Edits to a minibinder against a Parasphingopyxis marina metallopeptidase

The target is a metallopeptidase family protein from Parasphingopyxis marina, possibly a single domain of it.

Target sequence: MPDGETMAWQMPSVETMEAMARRSLDTLPQEFLAEMGNVVIRVEDYADADSLKAVGLSHPMELSGLYTGRPIGDKSVSDSGTLPDVIHLYRQPILAEAQDRGISVNQLVHHVLIHEVGHHFGLSDADMHALEDQPD

Starting design, a helical minibinder of 90 residues: MTKREERIERAKRLHEKVVKTVPTILEELAEYIEPDELEEFENEMKSIQNKFDYLEENDPDPEDNDFFIAPFAFLLLYSRFEEIKEELGI

Computed backbone of the complex, before any changes:
Amino acid sequence: MPDGETMAWQMPSVETMEAMARRSLDTLPQEFLAEMGNVVIRVEDYADADSLKAVGLSHPMELSGLYTGRPIGDKSVSDSGTLPDVIHLYRQPILAEAQDRGISVNQLVHHVLIHEVGHHFGLSDADMHALEDQPD
Amino acid sequence: MTKREERIERAKRLHEKVVKTVPTILEELAEYIEPDELEEFENEMKSIQNKFDYLEENDPDPEDNDFFIAPFAFLLLYSRFEEIKEELGI
Repeated sequence: MPDGETMAWQMPSVETMEAMARRSLDTLPQEFLAEMGNVVIRVEDYADADSLKAVGLSHPMELSGLYTGRPIGDKSVSDSGTLPDVIHLYRQPILAEAQDRGISVNQLVHHVLIHEVGHHFGLSDADMHALEDQPD
Repeated sequence: MTKREERIERAKRLHEKVVKTVPTILEELAEYIEPDELEEFENEMKSIQNKFDYLEENDPDPEDNDFFIAPFAFLLLYSRFEEIKEELGI
């Protein structure tokens, strides 16, 4: 018997998924959080065409997350006046993958978020592939 | 203490936490996953630890940010192991 709570967690709104992602980021160890700085989380239903093209993709269901900004190794004290780095989560591909894999949306949001945070710390795509066994 | 020294200390503290935690989660998974997959995860953890040990012992001028790479890699494995546990219902 499904109830409203179960359905809501399987199909979170954009705003709910942003809250999930913020809570997920805040669960990281304090030593890690101290290095994050002012990272902004944005949730949208789909990546736009420019974002897909930038990463070599063409179908919006292919991209679940995107990091926009400079890796932490390139930052300096002079970056304090620049735009914040943005972690994008794309709601529709995330919902589809969570359903296909039979895992909670909350857990998948955490996984996608942590992957994108890796780029903030300067991990290469090769480093991420070796750790997560994900295709490019 | 300098800002660089503070960042390195935070990275080492994070590393100490993940080195204690992440392997025990893999031990919980060991009987539920394929032997080849278990070996791959063990090799990944060994590789991560070797990079951290090398940085700590041999790199003559490491960037302070480099000290976060290994502990973050362990956090990624933690997330991966938790995902596997959820898929298995354990």

The site is mostly helical. It includes a nonpolar surface formed by target residues P29, F32, I114, V117, F121, L123, M128 and L131, with acidic E31, E35 and D127 nearby. The binder faces it with helices 1 and 3. All structures and outcomes here come from computer predictions of the interface, and none has been measured. Every edit is to the binder and is compared with the best design so far.

In trial 1, I69K leaves computed binding about level. I69, on helix 3, packs against target L123, whereas lysine lies against L131 and forms a salt bridge with D127 in a shifted pose. The new charge pair may simply offset the lost nonpolar contact, and the edit is not kept.

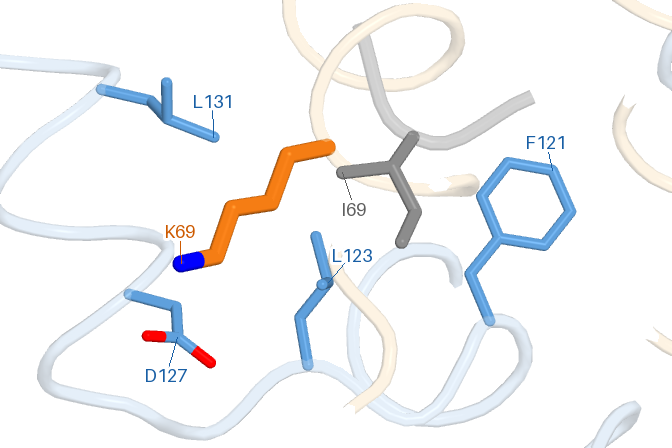
I69K beside target F121, L123, D127 and L131, with the old side chain in gray, the new one in orange and target residues in blue. Here and below, any dashes link polar atoms that lie close in one sampled model; a bond that most other predictions lack is treated as absent in the text.

Trial 2 combines L14I and I48V, and computed binding goes down. L14, on helix 1, rests on target P29, E31 and F32, while I48, on helix 2, has no steady target contact. The variant cannot be placed reliably, so its contacts are unknown and neither edit can be singled out. Both are dropped.

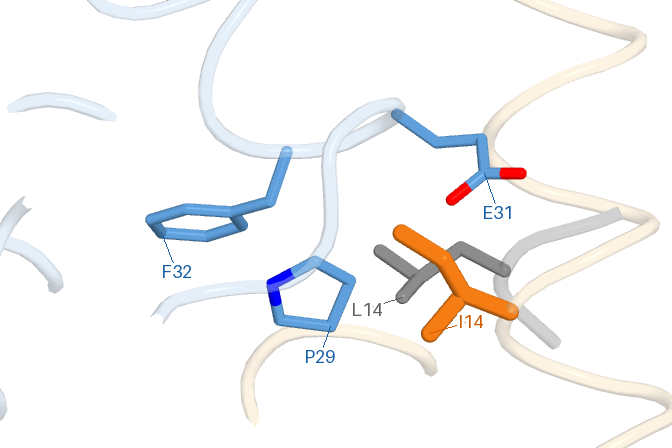
L14I laid onto the earlier design's pose, near target P29, E31 and F32.

With F72M in trial 3, computed binding goes up. F72, on helix 3, sits among target F32, I114, V117, G118 and L123. Methionine gives up I114, keeps the others and reaches F121 and M128. A flexible nonpolar chain probably follows this surface better than a rigid ring. This becomes the best design so far.

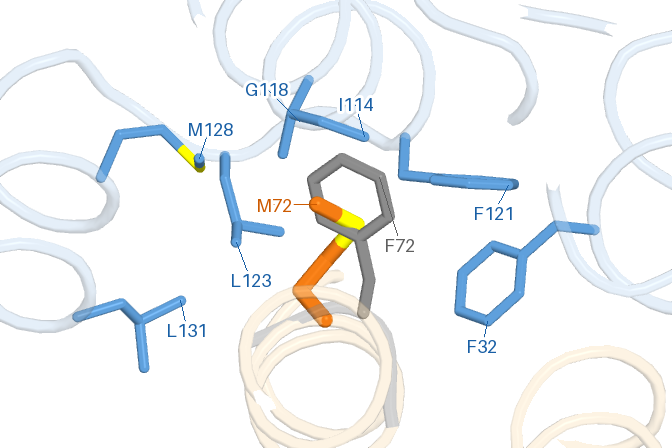
F72M among target F32, I114, G118, F121, L123, M128 and L131.

Trial 4 pairs V18A with F68Y, and computed binding rises. Position 18, on helix 1, touches target F32 before and after, and position 68, on helix 3, stays against F121. Binder T21 newly packs against target E31 and hydrogen bonds to it, which may contribute. The trial does not separate the edits, and both are carried forward.

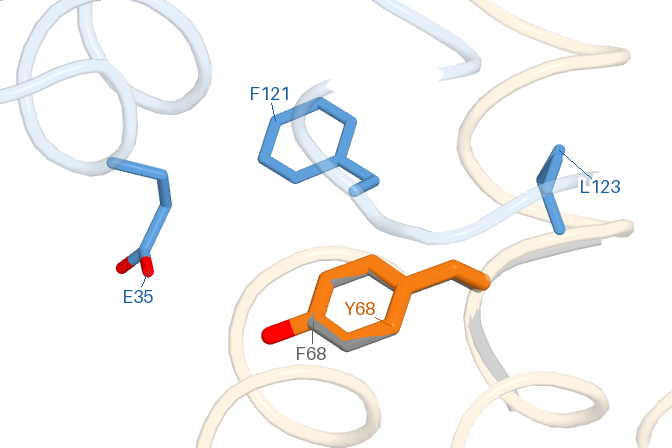
F68Y near target E35, F121 and L123.

Computed binding goes down with A18D and E83D in trial 5. Aspartate at 18 loses target F32, plausibly because a charge is poorly suited to an aromatic surface. On helix 3, D83 keeps the hydrogen bond that E83 makes to target H111 and adds one to Q107, but no longer packs against H111. The pose moves and binder T21 leaves target E31. Either edit could be responsible, and neither is kept.

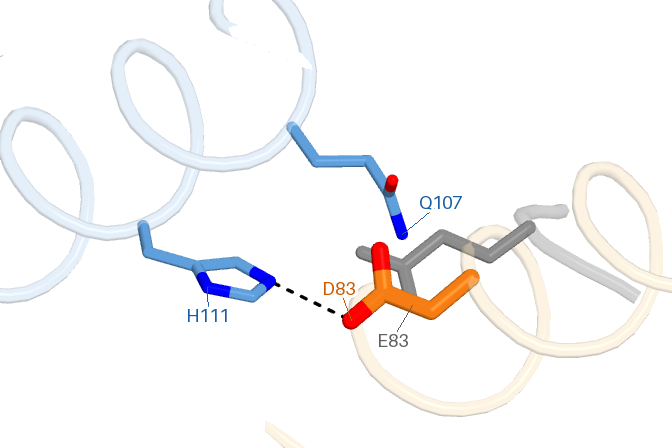
E83D beside target Q107 and H111.

Trial 6 makes the reversion Y68F, and computed binding goes down sharply. Either ring lies against target F121, but binder A18 loses F32 and T21 stops packing on E31. The hydroxyl evidently matters in this background, although the contacts at 68 do not show why. Y68 stays.

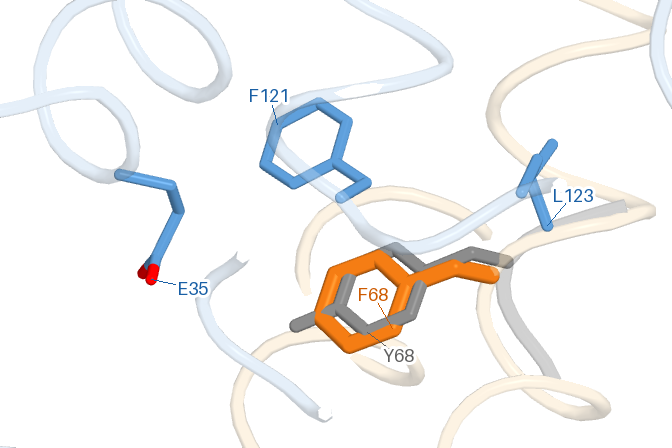
Y68F near target E35, F121 and L123.

In trial 7, R7E and N43K together lower computed binding. R7, on helix 1, has no steady target contact here, while glutamate touches target G73 and hydrogen bonds to its backbone. Position 43, on helix 2, makes no lasting contact in either form. Binder A18 and T21 lose their hold on target F32 and E31, which may outweigh the gains. The pair is discarded.

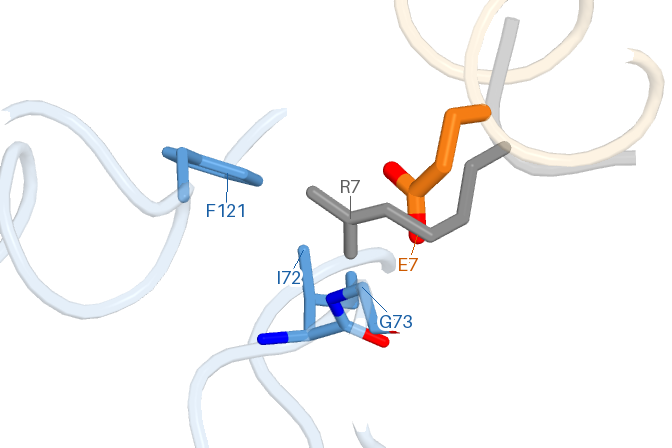
R7E near target I72, G73 and F121.

Trial 8 joins P23N to Y68F, and computed binding goes up. F68 now touches target I72 as well as F121. Binder T21 shifts its packing from target E31 to P29, and I69 gains L123. Position 23 makes no steady target contact, yet P23N is the only difference from trial 6. Proline lacks the backbone hydrogen that a helix uses for bonding, so replacing it may let helix 1 settle better. Both edits enter the best design so far.

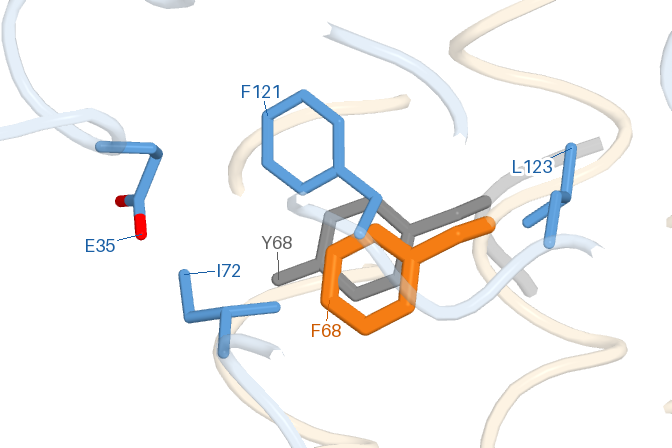
Y68F among target E35, I72, F121 and L123.

Y78L, in trial 9, brings a large fall in computed binding. Both side chains reach target P29 from helix 3, but the variant loses the hydrogen bond between binder T21 and target E31. Aromatic rings stack well on proline, and leucine may be a poor substitute. Y78 is retained.

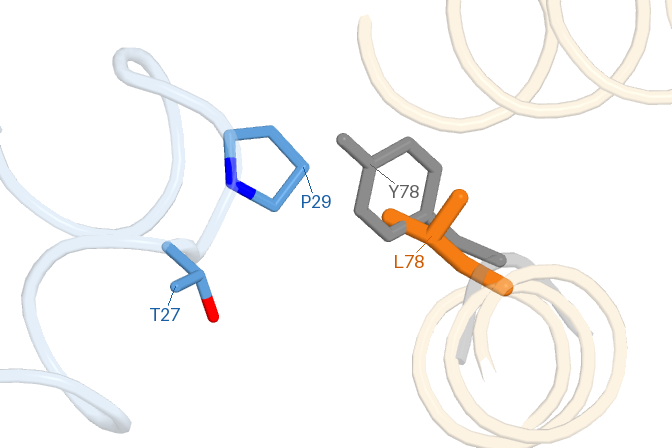
Y78L beside target T27 and P29.

Trial 10 tests L76V, and computed binding holds steady. L76, on helix 3, contacts target I114, L131 and E132, and the shorter valine keeps only L131. Binder E83 gains target Q107, while I69 loses L131. The longer reach appears dispensable, but the edit is not adopted.

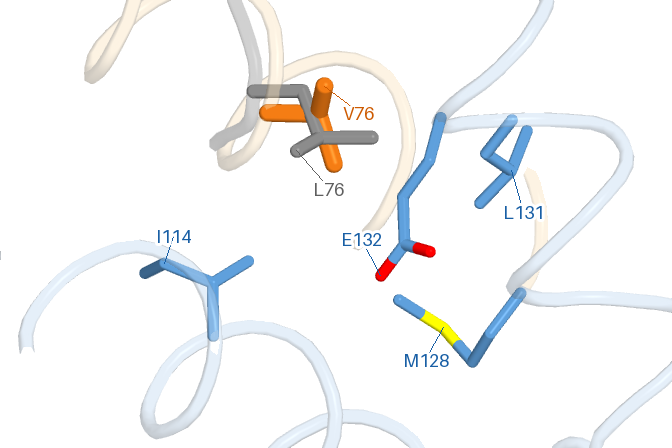
L76V near target I114, M128, L131 and E132.

For V19Y with P71A, trial 11, computed binding goes down. Position 19, on helix 1, has no steady target contact either way, and position 71, on helix 3, touches target F32 as proline or alanine. New contacts even appear elsewhere, so the contacts leave the decline unexplained. Both edits are set aside.

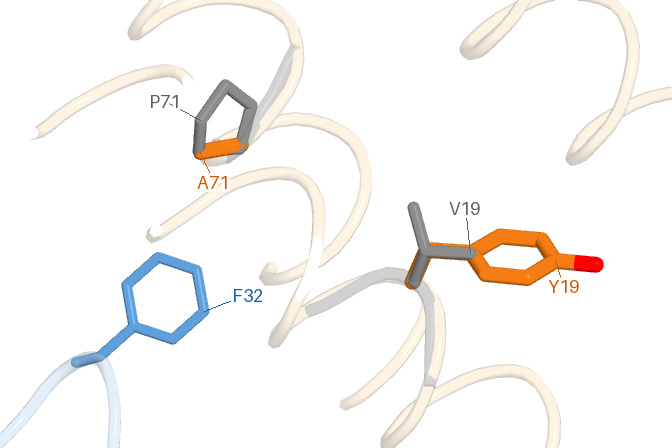
P71A and V19Y, shown with target F32.

Trial 12 introduces L14E and T21N, and computed binding drops. L14 lies against target E31, F32, E35 and F121. In a shifted pose, glutamate touches P29, E31 and F32, bringing its negative charge close to that of E31. N21 loses both the packing on P29 and the hydrogen bond to E31. Charge repulsion and the lost contacts are both plausible causes, and neither edit is kept.

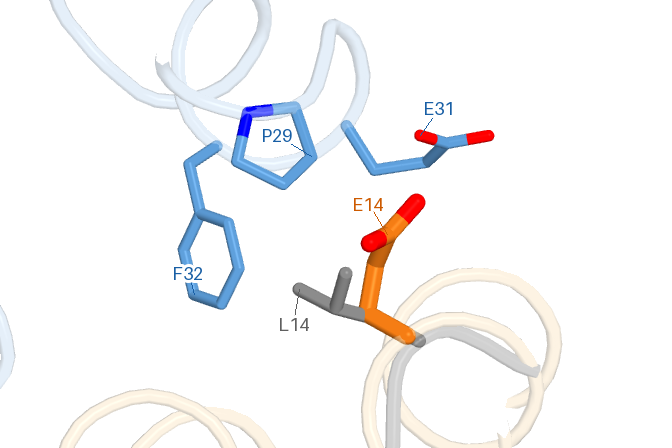
L14E near target P29, E31 and F32, with the old binder laid onto the new pose.

N43K and E86K, in trial 13, leave computed binding essentially unchanged. Neither position, on helices 2 and 3 respectively, makes steady target contact before or after, which fits the result. The best design so far stands.

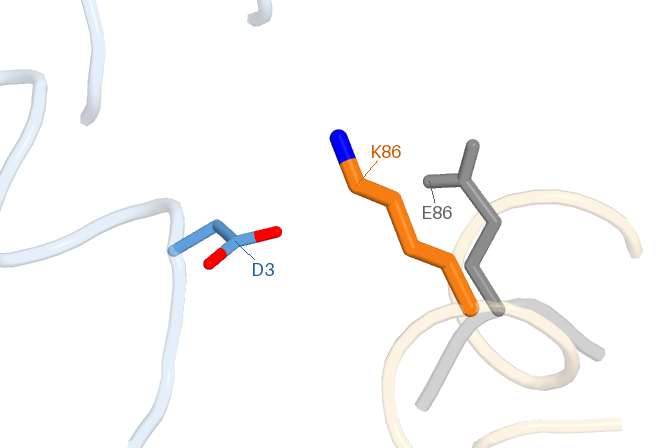
E86K with target D3.

Trial 14 makes R7E alone, with little change in computed binding. In this background R7 packs against target G73 and hydrogen bonds to its backbone, whereas glutamate only grazes it. The backbone of binder A18 gains a hydrogen bond to target E31. The G73 contact seems expendable, though R7 is kept.

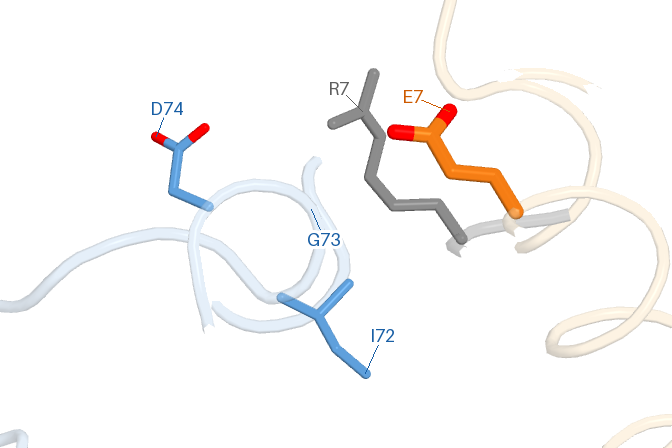
R7E near target I72, G73 and D74.

In trial 15, N43K alone also leaves computed binding level, and it is not adopted. Neither side chain engages the target. The decline in trial 7 may therefore depend on combining it with R7E, or on the earlier background.

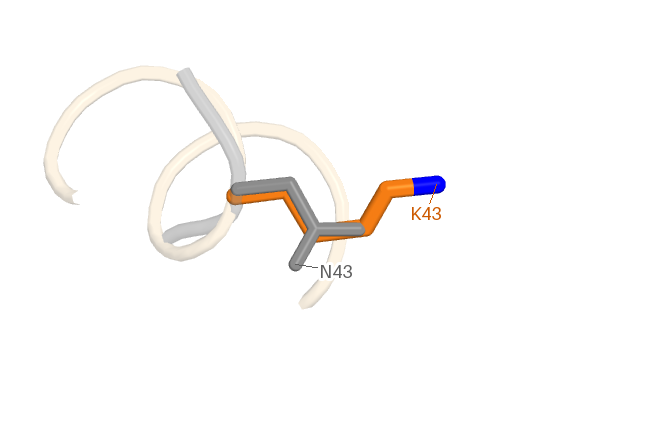
N43K, with no target residue close enough to draw.

Trial 16 combines L75M and E82M on helix 3, and computed binding goes down. L75 packs against target P29, F32 and I114. Methionine keeps F32 and I114 and adds L28 and V117, but loses P29. Position 82 has no steady target contact in either form. Leucine's shape may fit better, although the edits are not separated. Both are dropped.

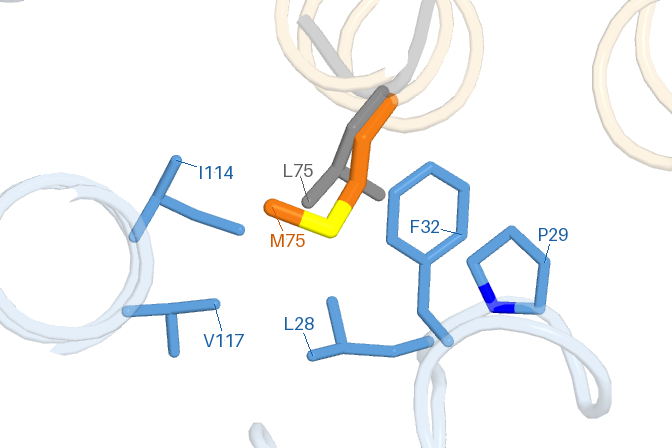
L75M among target L28, P29, F32, I114 and V117.

With L75I and Y78E in trial 17, computed binding falls. I75 keeps target F32 and I114 but not P29, and E78 leaves the target altogether. The pose shifts, and binder L14 loses target E35. Uncovering P29 from both positions is a likely cause, and the pair is not kept.

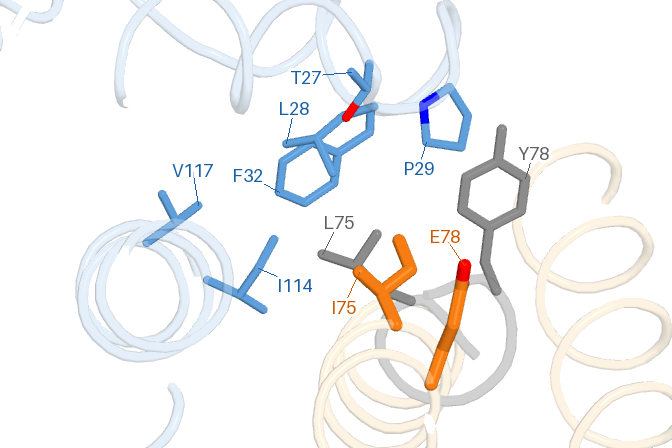
L75I and Y78E near target T27, L28, P29, F32, I114 and V117.

Trial 18 pairs A73W with E82L, and computed binding goes down steeply. On helix 3, A73 only brushes target L131, whereas tryptophan packs against it. L82 makes a marginal contact with T27. Binder I69 loses L131 and L76 loses E132, suggesting that the large ring crowds its neighbors, though E82L may contribute. Neither is retained.

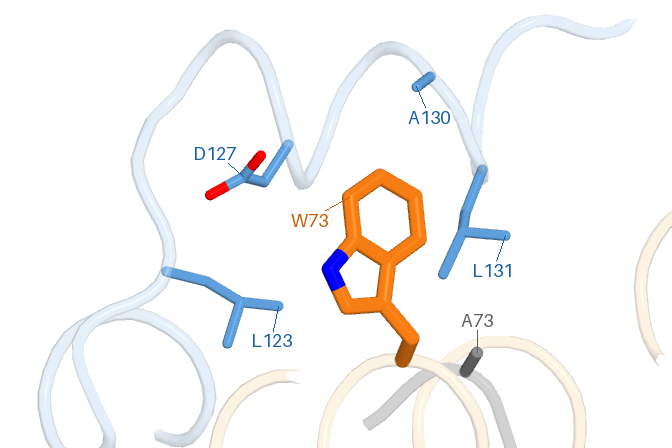
A73W near target L123, D127, A130 and L131.

In trial 19, T21N alone lowers computed binding. Threonine offers a methyl group for packing and a hydroxyl for hydrogen bonding, and asparagine keeps neither the P29 nor the E31 contact on the target. The pose shifts, taking binder R7 off target G73 and R10 off I72. This edit could thus explain the decline in trial 12 without L14E. T21 stays.

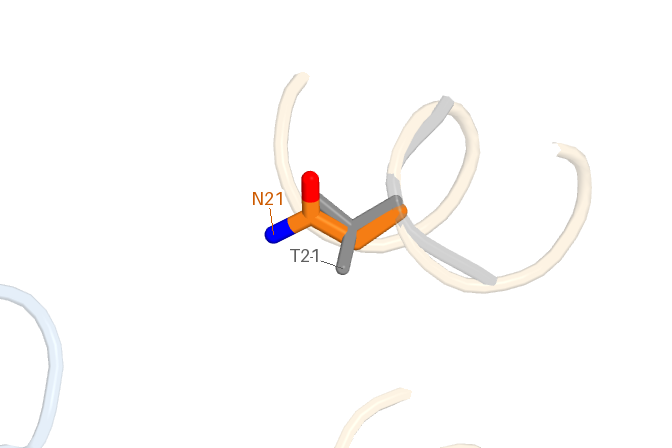
T21N, with the old binder laid onto the new pose and no target residue close enough to draw.

The best design overall is that of trial 8. It differs from the start by V18A, P23N and F72M, and its computed binding is far higher, with a confidently predicted interface.

Final design: MTKREERIERAKRLHEKAVKTVNTILEELAEYIEPDELEEFENEMKSIQNKFDYLEENDPDPEDNDFFIAPMAFLLLYSRFEEIKEELGI

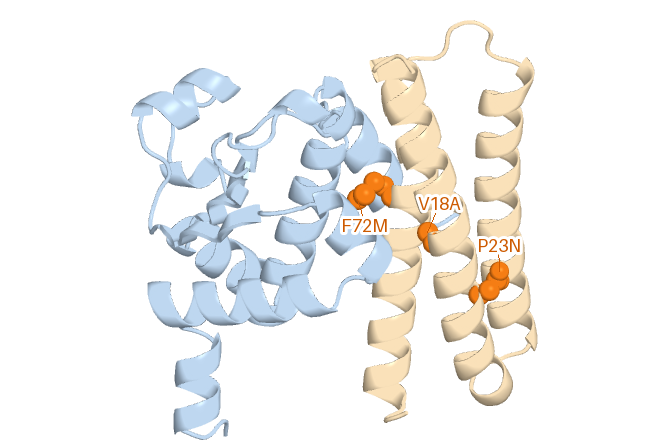
The final complex, with the target in pale blue, the binder in pale orange and side chains that differ from the start as orange spheres.

The predictions favor a binder that covers the target's nonpolar surface from helices 1 and 3. They prefer flexible methionine to phenylalanine at binder position 72, against target V117, G118, F121, L123 and M128. They favor tyrosine at 78 over target P29, and threonine at 21 to touch P29 and hydrogen bond to E31. Nonpolar L14, A18, P71 and L75 surround target F32, although replacements for these were tested only in pairs. An aromatic ring at 68 covers target F121, with phenylalanine faring well once asparagine replaces proline at 23.

Binder positions 7, 43, 69, 76 and 86 tolerate the replacements tried in at least one background. The predictions argue against uncovering target P29 or breaking the hydrogen bond from T21 to E31. More tentatively, they disfavor acidic side chains at binder positions 14, 18 and 78, and a bulky ring at 73.